# Reviewing a minibinder against a DUF3368 domain-containing protein

The target was a DUF3368 domain-containing protein from Acidobacteriota, possibly a single domain of it. The site spanned several helices and their neighboring loops, with both charged and nonpolar side chains. All structures and binding changes here came from computation, not experiment.

Target sequence: MKVVIADASCLILLTNLDQLDTLEKLYGEVWITGTVSAEYGLALPSFITIHDPTESSSLTKLLTTLDAGEASSIALALENQGCRIIIDEKKGRRIALTLGLDLTGTLGVLAEAAKLGFIKIDAALVDRLKTLGFRLSDELREEFLSGS

Starting binder, 69 residues: MTREELLEELIDAFYVYGGANEELFEKRVEKILEKAEKDNPEIVEKIRKALEEKGSYKSIKEALRKLLQ

Computed backbone of the complex, before any changes:
């Protein structure tokens, strides 16, 4: 079973959409770091467990470029071969891709959930994403709505 | 489209879809390549070849990773 590592922005967005349980439906168990747990700031459901990286050198280097949550998440992912990491921030996803990690974003989580029938992506959901600070190009918005 | 703009749009496709929805990922990648093929034919050709391979997400990820190095 593939380990899935989530970032705080993913947890916050899904919580605000009342879709946090979608992570359980897709992946079963999800890992976050202690740093991400502190950034999220709310009680964790049982399917989300805390795991921290054990090596400080990768984390220290990543912190020069990334915020603490992303740096800790990527450091944890480097220690867990074959994992998937959920990253929404542009610098973080570039670094994760350069390091060869399997990645997606929160929009990818929602797209997979919609494909499997766990949620429906419609104009109302896309408008809520925009209100919550998620920016979608007109082209991407149309792709999302047409693929649902 | 500059080389750097092309690479950034391809990275953004991984952000949106990743391996979670390969069909939408592949559609997005093809649209990006259509916009870029006039200015960046060599990169477009490499990515189109990777798109046609079985398991295109993995193939495109590796091709893009090499281009970023």
């Amino acid at each position: 079973m593939k380990v899935v590592i989530a970032d705080a922005s993913c947890l916050i967005l899904l919580t605000n959409l009342d879709q946090l349980d979608t992570l359980e439906k897709l992946y079963g168990e999800v890992w976050i770091t202690g740093t991400v747990s502190a950034e999220y700031g709310l009680a964790l459901p049982s399917f989300i467990t805390i795991h921290d990286p054990t090596e400080s050198s990768s984390l220290t280097k990543l912190l020069t470029t990334l915020d603490a949550g992303e740096a800790s998440s990527i450091a944890l992912a480097l220690e867990n071969q074959g994992c998937r990491i959920i990253i929404d921030e542009k610098k973080g996803r570039r670094i994760a891709l350069t390091l060869g990690l399997d990645l997606t974003g929160t929009l990818g989580v929602l797209a997979e959930a919609a494909k499997l029938g766990f949620i429906k992506i419609d104009a109302a959901l896309v408008d809520r994403l925009k209100t919550l600070g998620f920016r979608l190009s007109d082209e991407l918005r149309e792709e999302f709505l047409s693929g649902s | 489209m500059t080389r750097e703009e092309l690479l950034e749009e391809l990275i953004d496709a991984f952000y949106v879809y990743g391996g979670a929805n390969e069909e939408l990922f592949e559609k997005r990648v093809e649209k990006i390549l259509e916009k870029a093929e006039k200015d960046n034919p060599e990169i477009v050709e490499k990515i189109r070849k990777a798109l046609e391979e079985k398991g295109s997400y993995k193939s495109i990820k590796e091709a893009l990773r090499k281009l970023l190095q």

Every swap was made in the binder, and each design was compared with the parent, the best design up to that point.

## 1. A20V+Y57F

Binder loop residue A20 rested against target E112, while Y57, in helix 4, hydrogen-bonded to target D102 and the L103 backbone. The variant was predicted to bind about as well as the parent, which was kept.

The pose shifted: V20 met target A111, L140 and E143, and F57, lacking a hydroxyl, held no steady contact. New nonpolar contacts may have offset the lost hydrogen bonds.

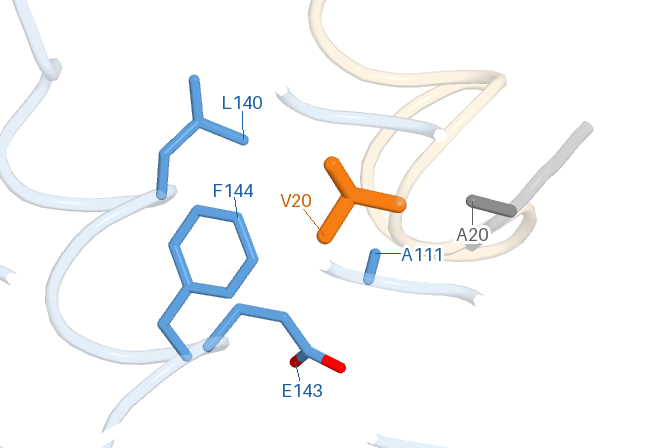
A20V near target A111, L140, E143 and F144, with the old binder laid onto the new pose (old side chain gray, new orange, target residues blue). Throughout, dashed lines are the polar contacts of just the one model drawn; the description keeps to bonds found in a majority of the models.

## 2. L24Q+K61R

L24, in binder helix 2, grazed target E143, and K61, in helix 4, lay against target L97. In the model, these swaps helped binding, and the design became the parent.

Q24 settled against E143. R61 kept L97, reached target L101 and formed a salt bridge with target D102. Arginine's longer reach plausibly contributed, though neither swap was tried alone.

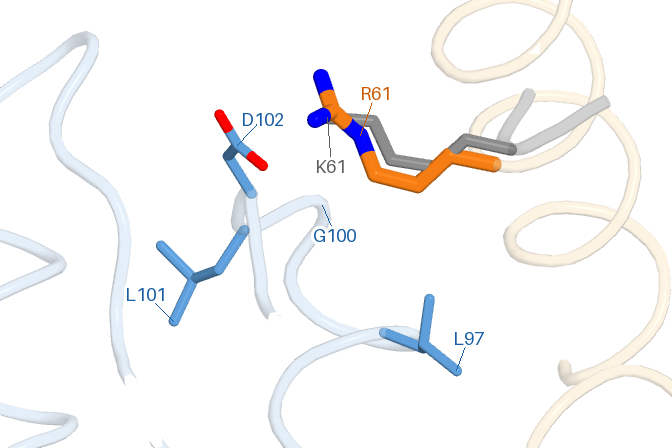
K61R beside target L97, G100, L101 and D102.

## 3. G18A+G19L

Both glycines sat in the loop after binder helix 1. The G18 backbone hydrogen-bonded to target R84, and G19 brushed target R84 and E112. The predicted binding verdict was strongly unfavorable, so the parent stayed.

The binder could not be placed with confidence. Glycine allows turns and close approaches that other residues resist, and this loop may have needed that freedom.

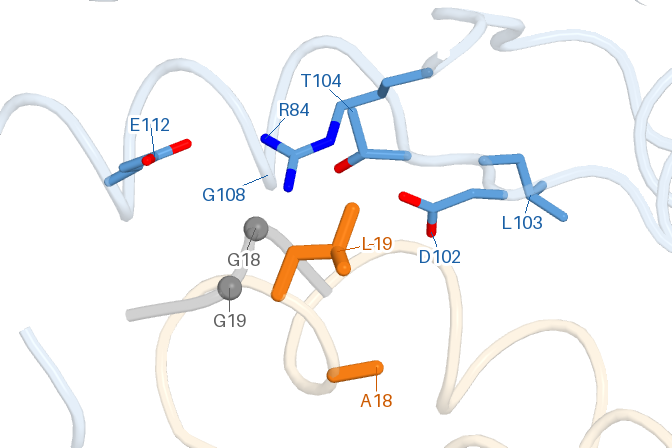
G18A+G19L with target R84, D102, L103, T104, G108 and E112.

## 4. K31E

K31, in binder helix 2, formed a salt bridge with target E139. The computed call was worse binding, and the swap was dropped.

E31 put a negative charge close to E139, and binder R28 lost its bridge to target E143. Replacing attraction with repulsion at this acidic patch was the likely cost.

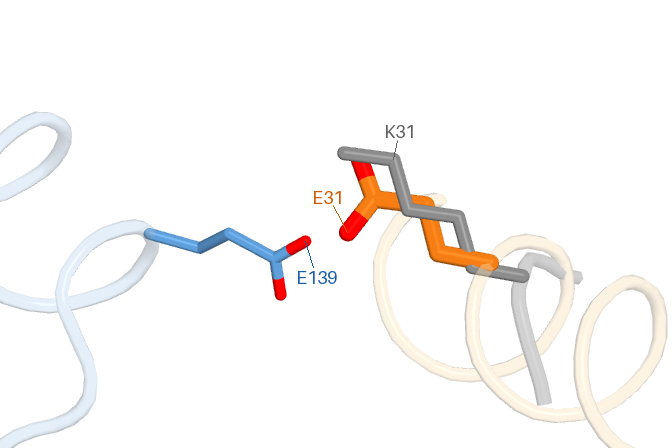
K31E next to target E139.

## 5. Y15W

Y15, in binder helix 1, nestled among target D88, R93, G105, L107 and F134, with backbone hydrogen bonds to target G105 and G108. The variant was expected to be far better able to bind, and it became the parent.

W15 still lay against D88, R93 and F134 and kept the G105 bond, while adding a hydrogen bond to D88. Its indole probably suited this partly polar pocket by combining a broad ring with an NH donor.

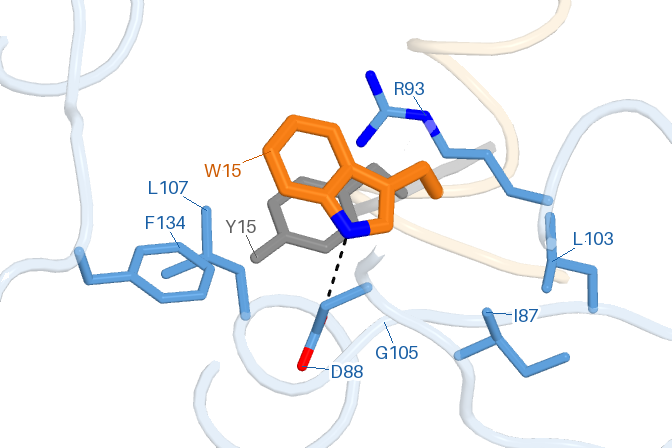
Y15W among target I87, D88, R93, L103, G105, L107 and F134.

## 6. F14Q

F14, in binder helix 1, leaned on target L97. Modelling indicated that the swap hurt binding badly, and it was discarded.

Q14 still touched L97, but a polar amide is a poorer partner for leucine than a phenyl ring. Binder K31 and Y57 also lost bonds to target E143 and D102, respectively, so the ring may have helped position the helices.

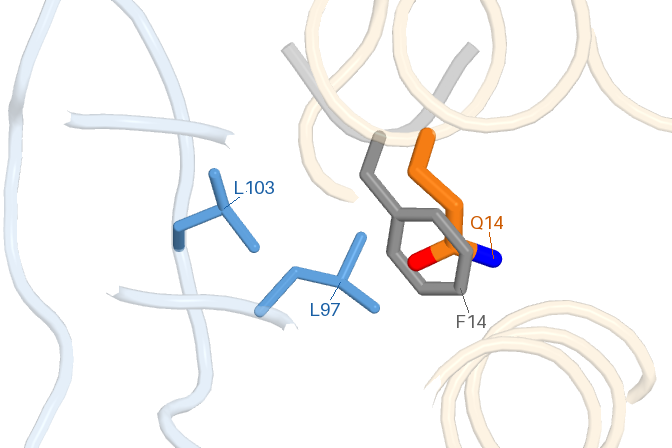
F14Q near target L97 and L103.

## 7. Q24A

Binder Q24 now only skimmed target G147 and S148. The computed verdict on binding was unfavorable, leaving the parent in place.

A24 made no lasting contact. So light a touch hardly explained the drop, although this single swap supported glutamine over alanine here.

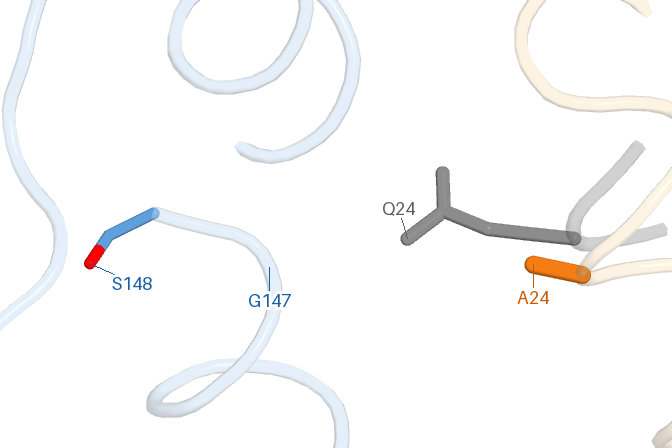
Q24A near target G147 and S148.

## 8. N21A+L68M

Binder loop residue N21 hydrogen-bonded to the target G108 backbone and lay against target A111 and E112. L68, in helix 4, covered target L97 and T98. The prediction was much worse binding, and neither swap was kept.

A21 merely brushed target K115, M68 met target R94 and L97, and binder R61 lost its bridge to target D102. Removing the asparagine amide may have loosened the loop, but methionine's share remained unknown.

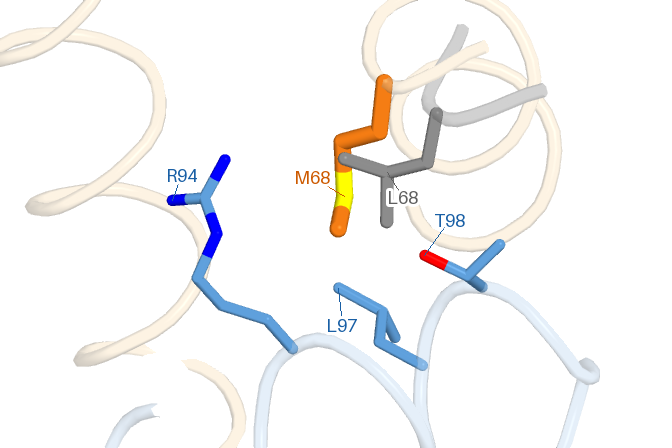
L68M beside target R94, L97 and T98.

## 9. Q24R+K27R

In binder helix 2, Q24 lightly touched target G147 and S148, while K27 had no steady partner. The variant was predicted to be far less able to bind, so the parent stood.

R24 hydrogen-bonded to the backbone of target E143 and S146 and rested on G147, while R27 stayed unengaged. Binder Y17 and K31, however, lost their bonds to E143. The new bonds may have come at the expense of more useful ones.

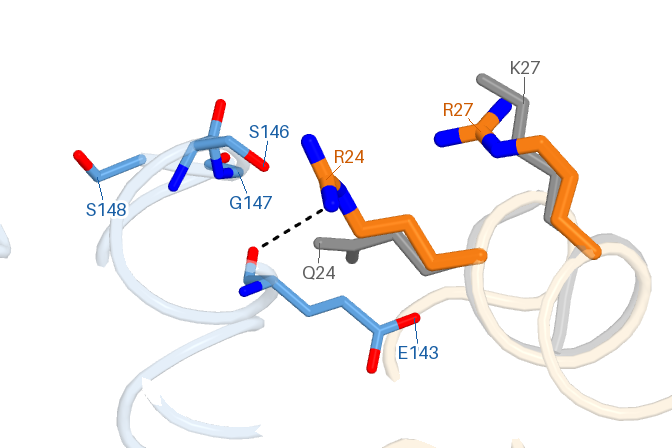
Q24R+K27R with target E143, S146, G147 and S148.

## 10. D12E+E34K

D12, in binder helix 1, formed a salt bridge with target R93, and E34, in helix 2, had no regular target contact. Binding was computed to improve, and both swaps were carried forward.

Neither new residue held a steady contact, so the interface did not explain the gain. Glutamate favors helices more than aspartate does, and K34 made the binder less negative; either might have mattered.

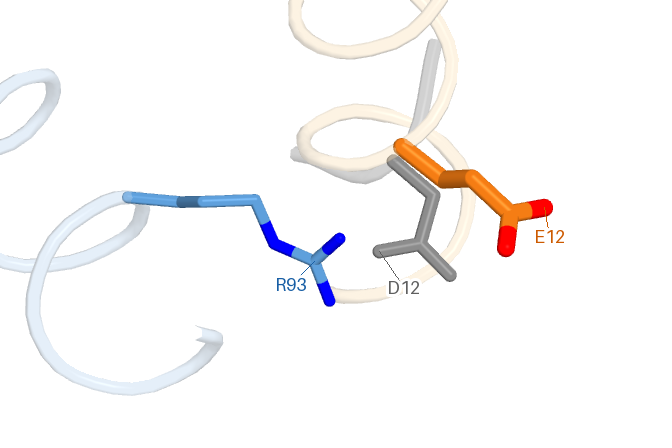
D12E near target R93.

## 11. A20N+Y57D

Binder A20 touched target E112 and hydrogen-bonded through its backbone to target K115. Binder Y57 bonded to target D102 and the L103 backbone. The modelled verdict on binding was heavily unfavorable, and the parent was retained.

N20 gained hydrogen bonds to target R84, T104 and G108, while D57 had no steady partner. Since design 1 had tolerated losing the Y57 bonds, removing the ring, adding negative charge or rearranging the loop seemed likelier causes.

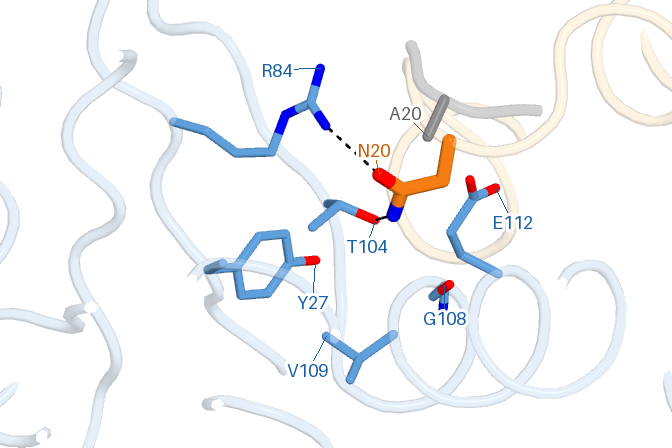
A20N among target Y27, R84, T104, G108, V109 and E112.

## 12. Y17F+A20G

Y17, at the end of binder helix 1, hydrogen-bonded to target E143, and binder A20 contacted target E112 and K115. The predicted call was better binding, making this the parent.

F17 lay against target E143 and F144, and G20 kept the backbone bond to K115. Binder G18 and N21 gained hydrogen bonds to target T104 and G108, respectively, although Y57 lost both of its own. A less polar ring and a more pliable loop may together have improved the fit.

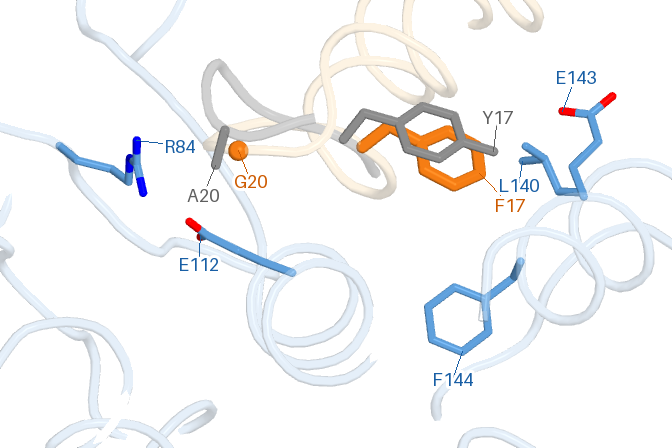
Y17F+A20G with target R84, E112, L140, E143 and F144.

## 13. I11D+R28Y

I11, in binder helix 1, sat against target R93, R94 and L97. R28, in helix 2, bridged target E139 and E143 and touched L140. The variant was expected to bind far less well and was set aside.

D11 formed a salt bridge with R93 but gave up the nonpolar packing. Y28 touched all three former partners without the salt bridges. Each swap seemed to remove chemistry suited to its patch, and their costs could not be separated.

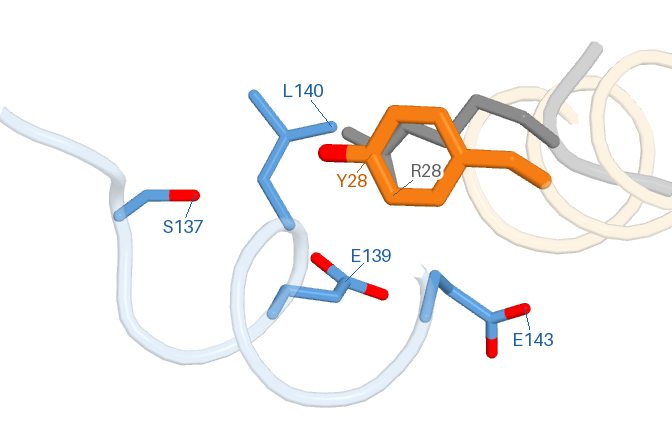
R28Y beside target S137, E139, L140 and E143.

## 14. G18L+K35R

The backbone of binder G18 hydrogen-bonded to target T104, and K35, in helix 2, paired with target E139. These swaps sharply hurt predicted binding, and the parent remained.

No reliable binding pose emerged. K35R preserved the charge, and design 3 had also lost its pose with G18 replaced, so suspicion fell on crowding or strain at position 18.

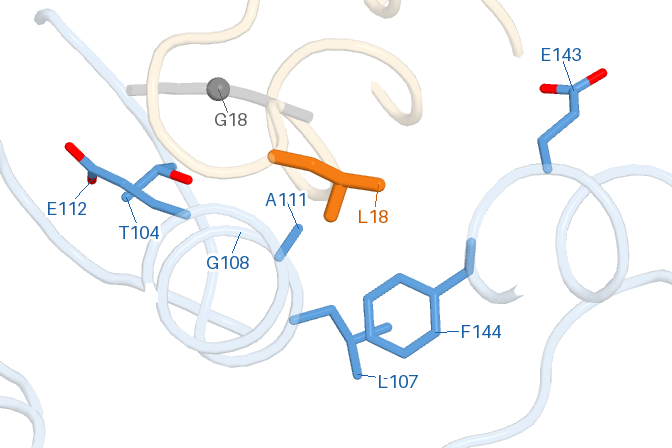
G18L laid onto the earlier design's pose, with target T104, L107, G108, A111, E112, E143 and F144.

## 15. K35N

Binder K35 formed a salt bridge with target E139. The computed binding verdict was neutral, and lysine was kept.

N35 held no steady contact. The bridge was apparently dispensable, perhaps because binder R28 already paired with E139.

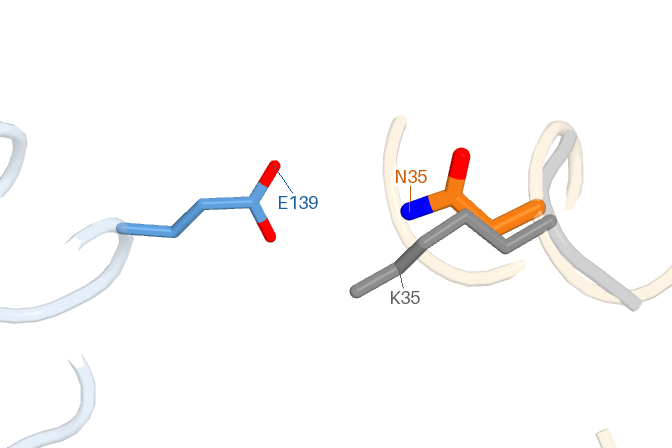
K35N near target E139.

## 16. W15E+N21A

Binder W15 hydrogen-bonded to target D88 and touched R93, L107, F134 and L136. Binder N21 bonded to the backbone of target G108 and E112. The modelled call was far worse binding, and both swaps were dropped.

E15 bridged to R93 and kept its backbone bond to target G105, but lost the nonpolar partners. A21 again just grazed target K115, and binder F17 lost its packing. A salt bridge was probably a poor substitute for the ring, though N21A may have contributed too.

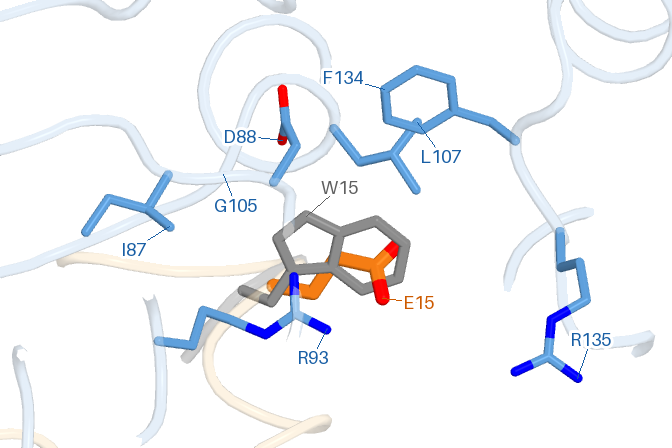
W15E among target I87, D88, R93, G105, L107, F134 and R135.

## What the target wants

Design 12 was the best overall, carrying D12E+Y15W+Y17F+A20G+L24Q+E34K+K61R. It had a confidently modelled interface and was predicted to bind far better than the starting binder.

Final sequence: MTREELLEELIEAFWVFGGGNEEQFEKRVEKILKKAEKDNPEIVEKIRKALEEKGSYKSIREALRKLLQ

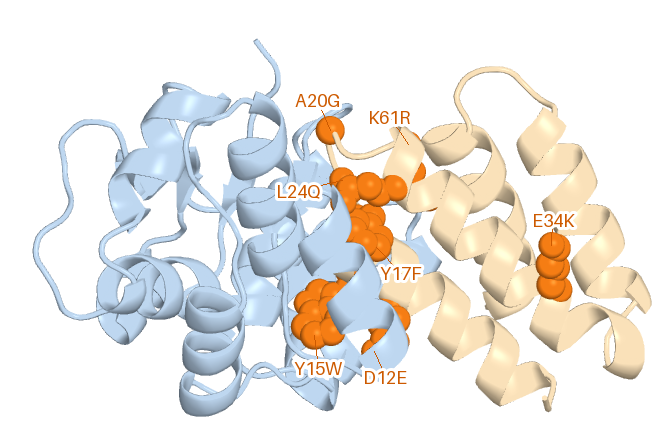
The final complex, with the target pale blue, the binder pale orange and side chains that differ from the start as orange spheres.

The predictions favored an interface built on binder helix 1 and the following loop. Single swaps supported tryptophan at 15, in the pocket formed by target D88, R93 and F134, and phenylalanine at 14, against target L97. Paired swaps suggested a nonpolar residue at 11, phenylalanine at 17 beside target F144, glycines at 18 and 20, and asparagine at 21 to bond to the target backbone.

Around that core, the models favored positive charge at binder 28 and 31, facing target E139 and E143, along with glutamine at 24 and probably arginine at 61, near target D102. The salt bridges from binder 12 and 35 appeared optional.

The predictions argued against adding a side chain at binder 18, placing an acid at 31, and making 11, 14 or 15 polar. New hydrogen bonds or salt bridges were no guarantee, since several designs gained them and were still predicted to bind much worse.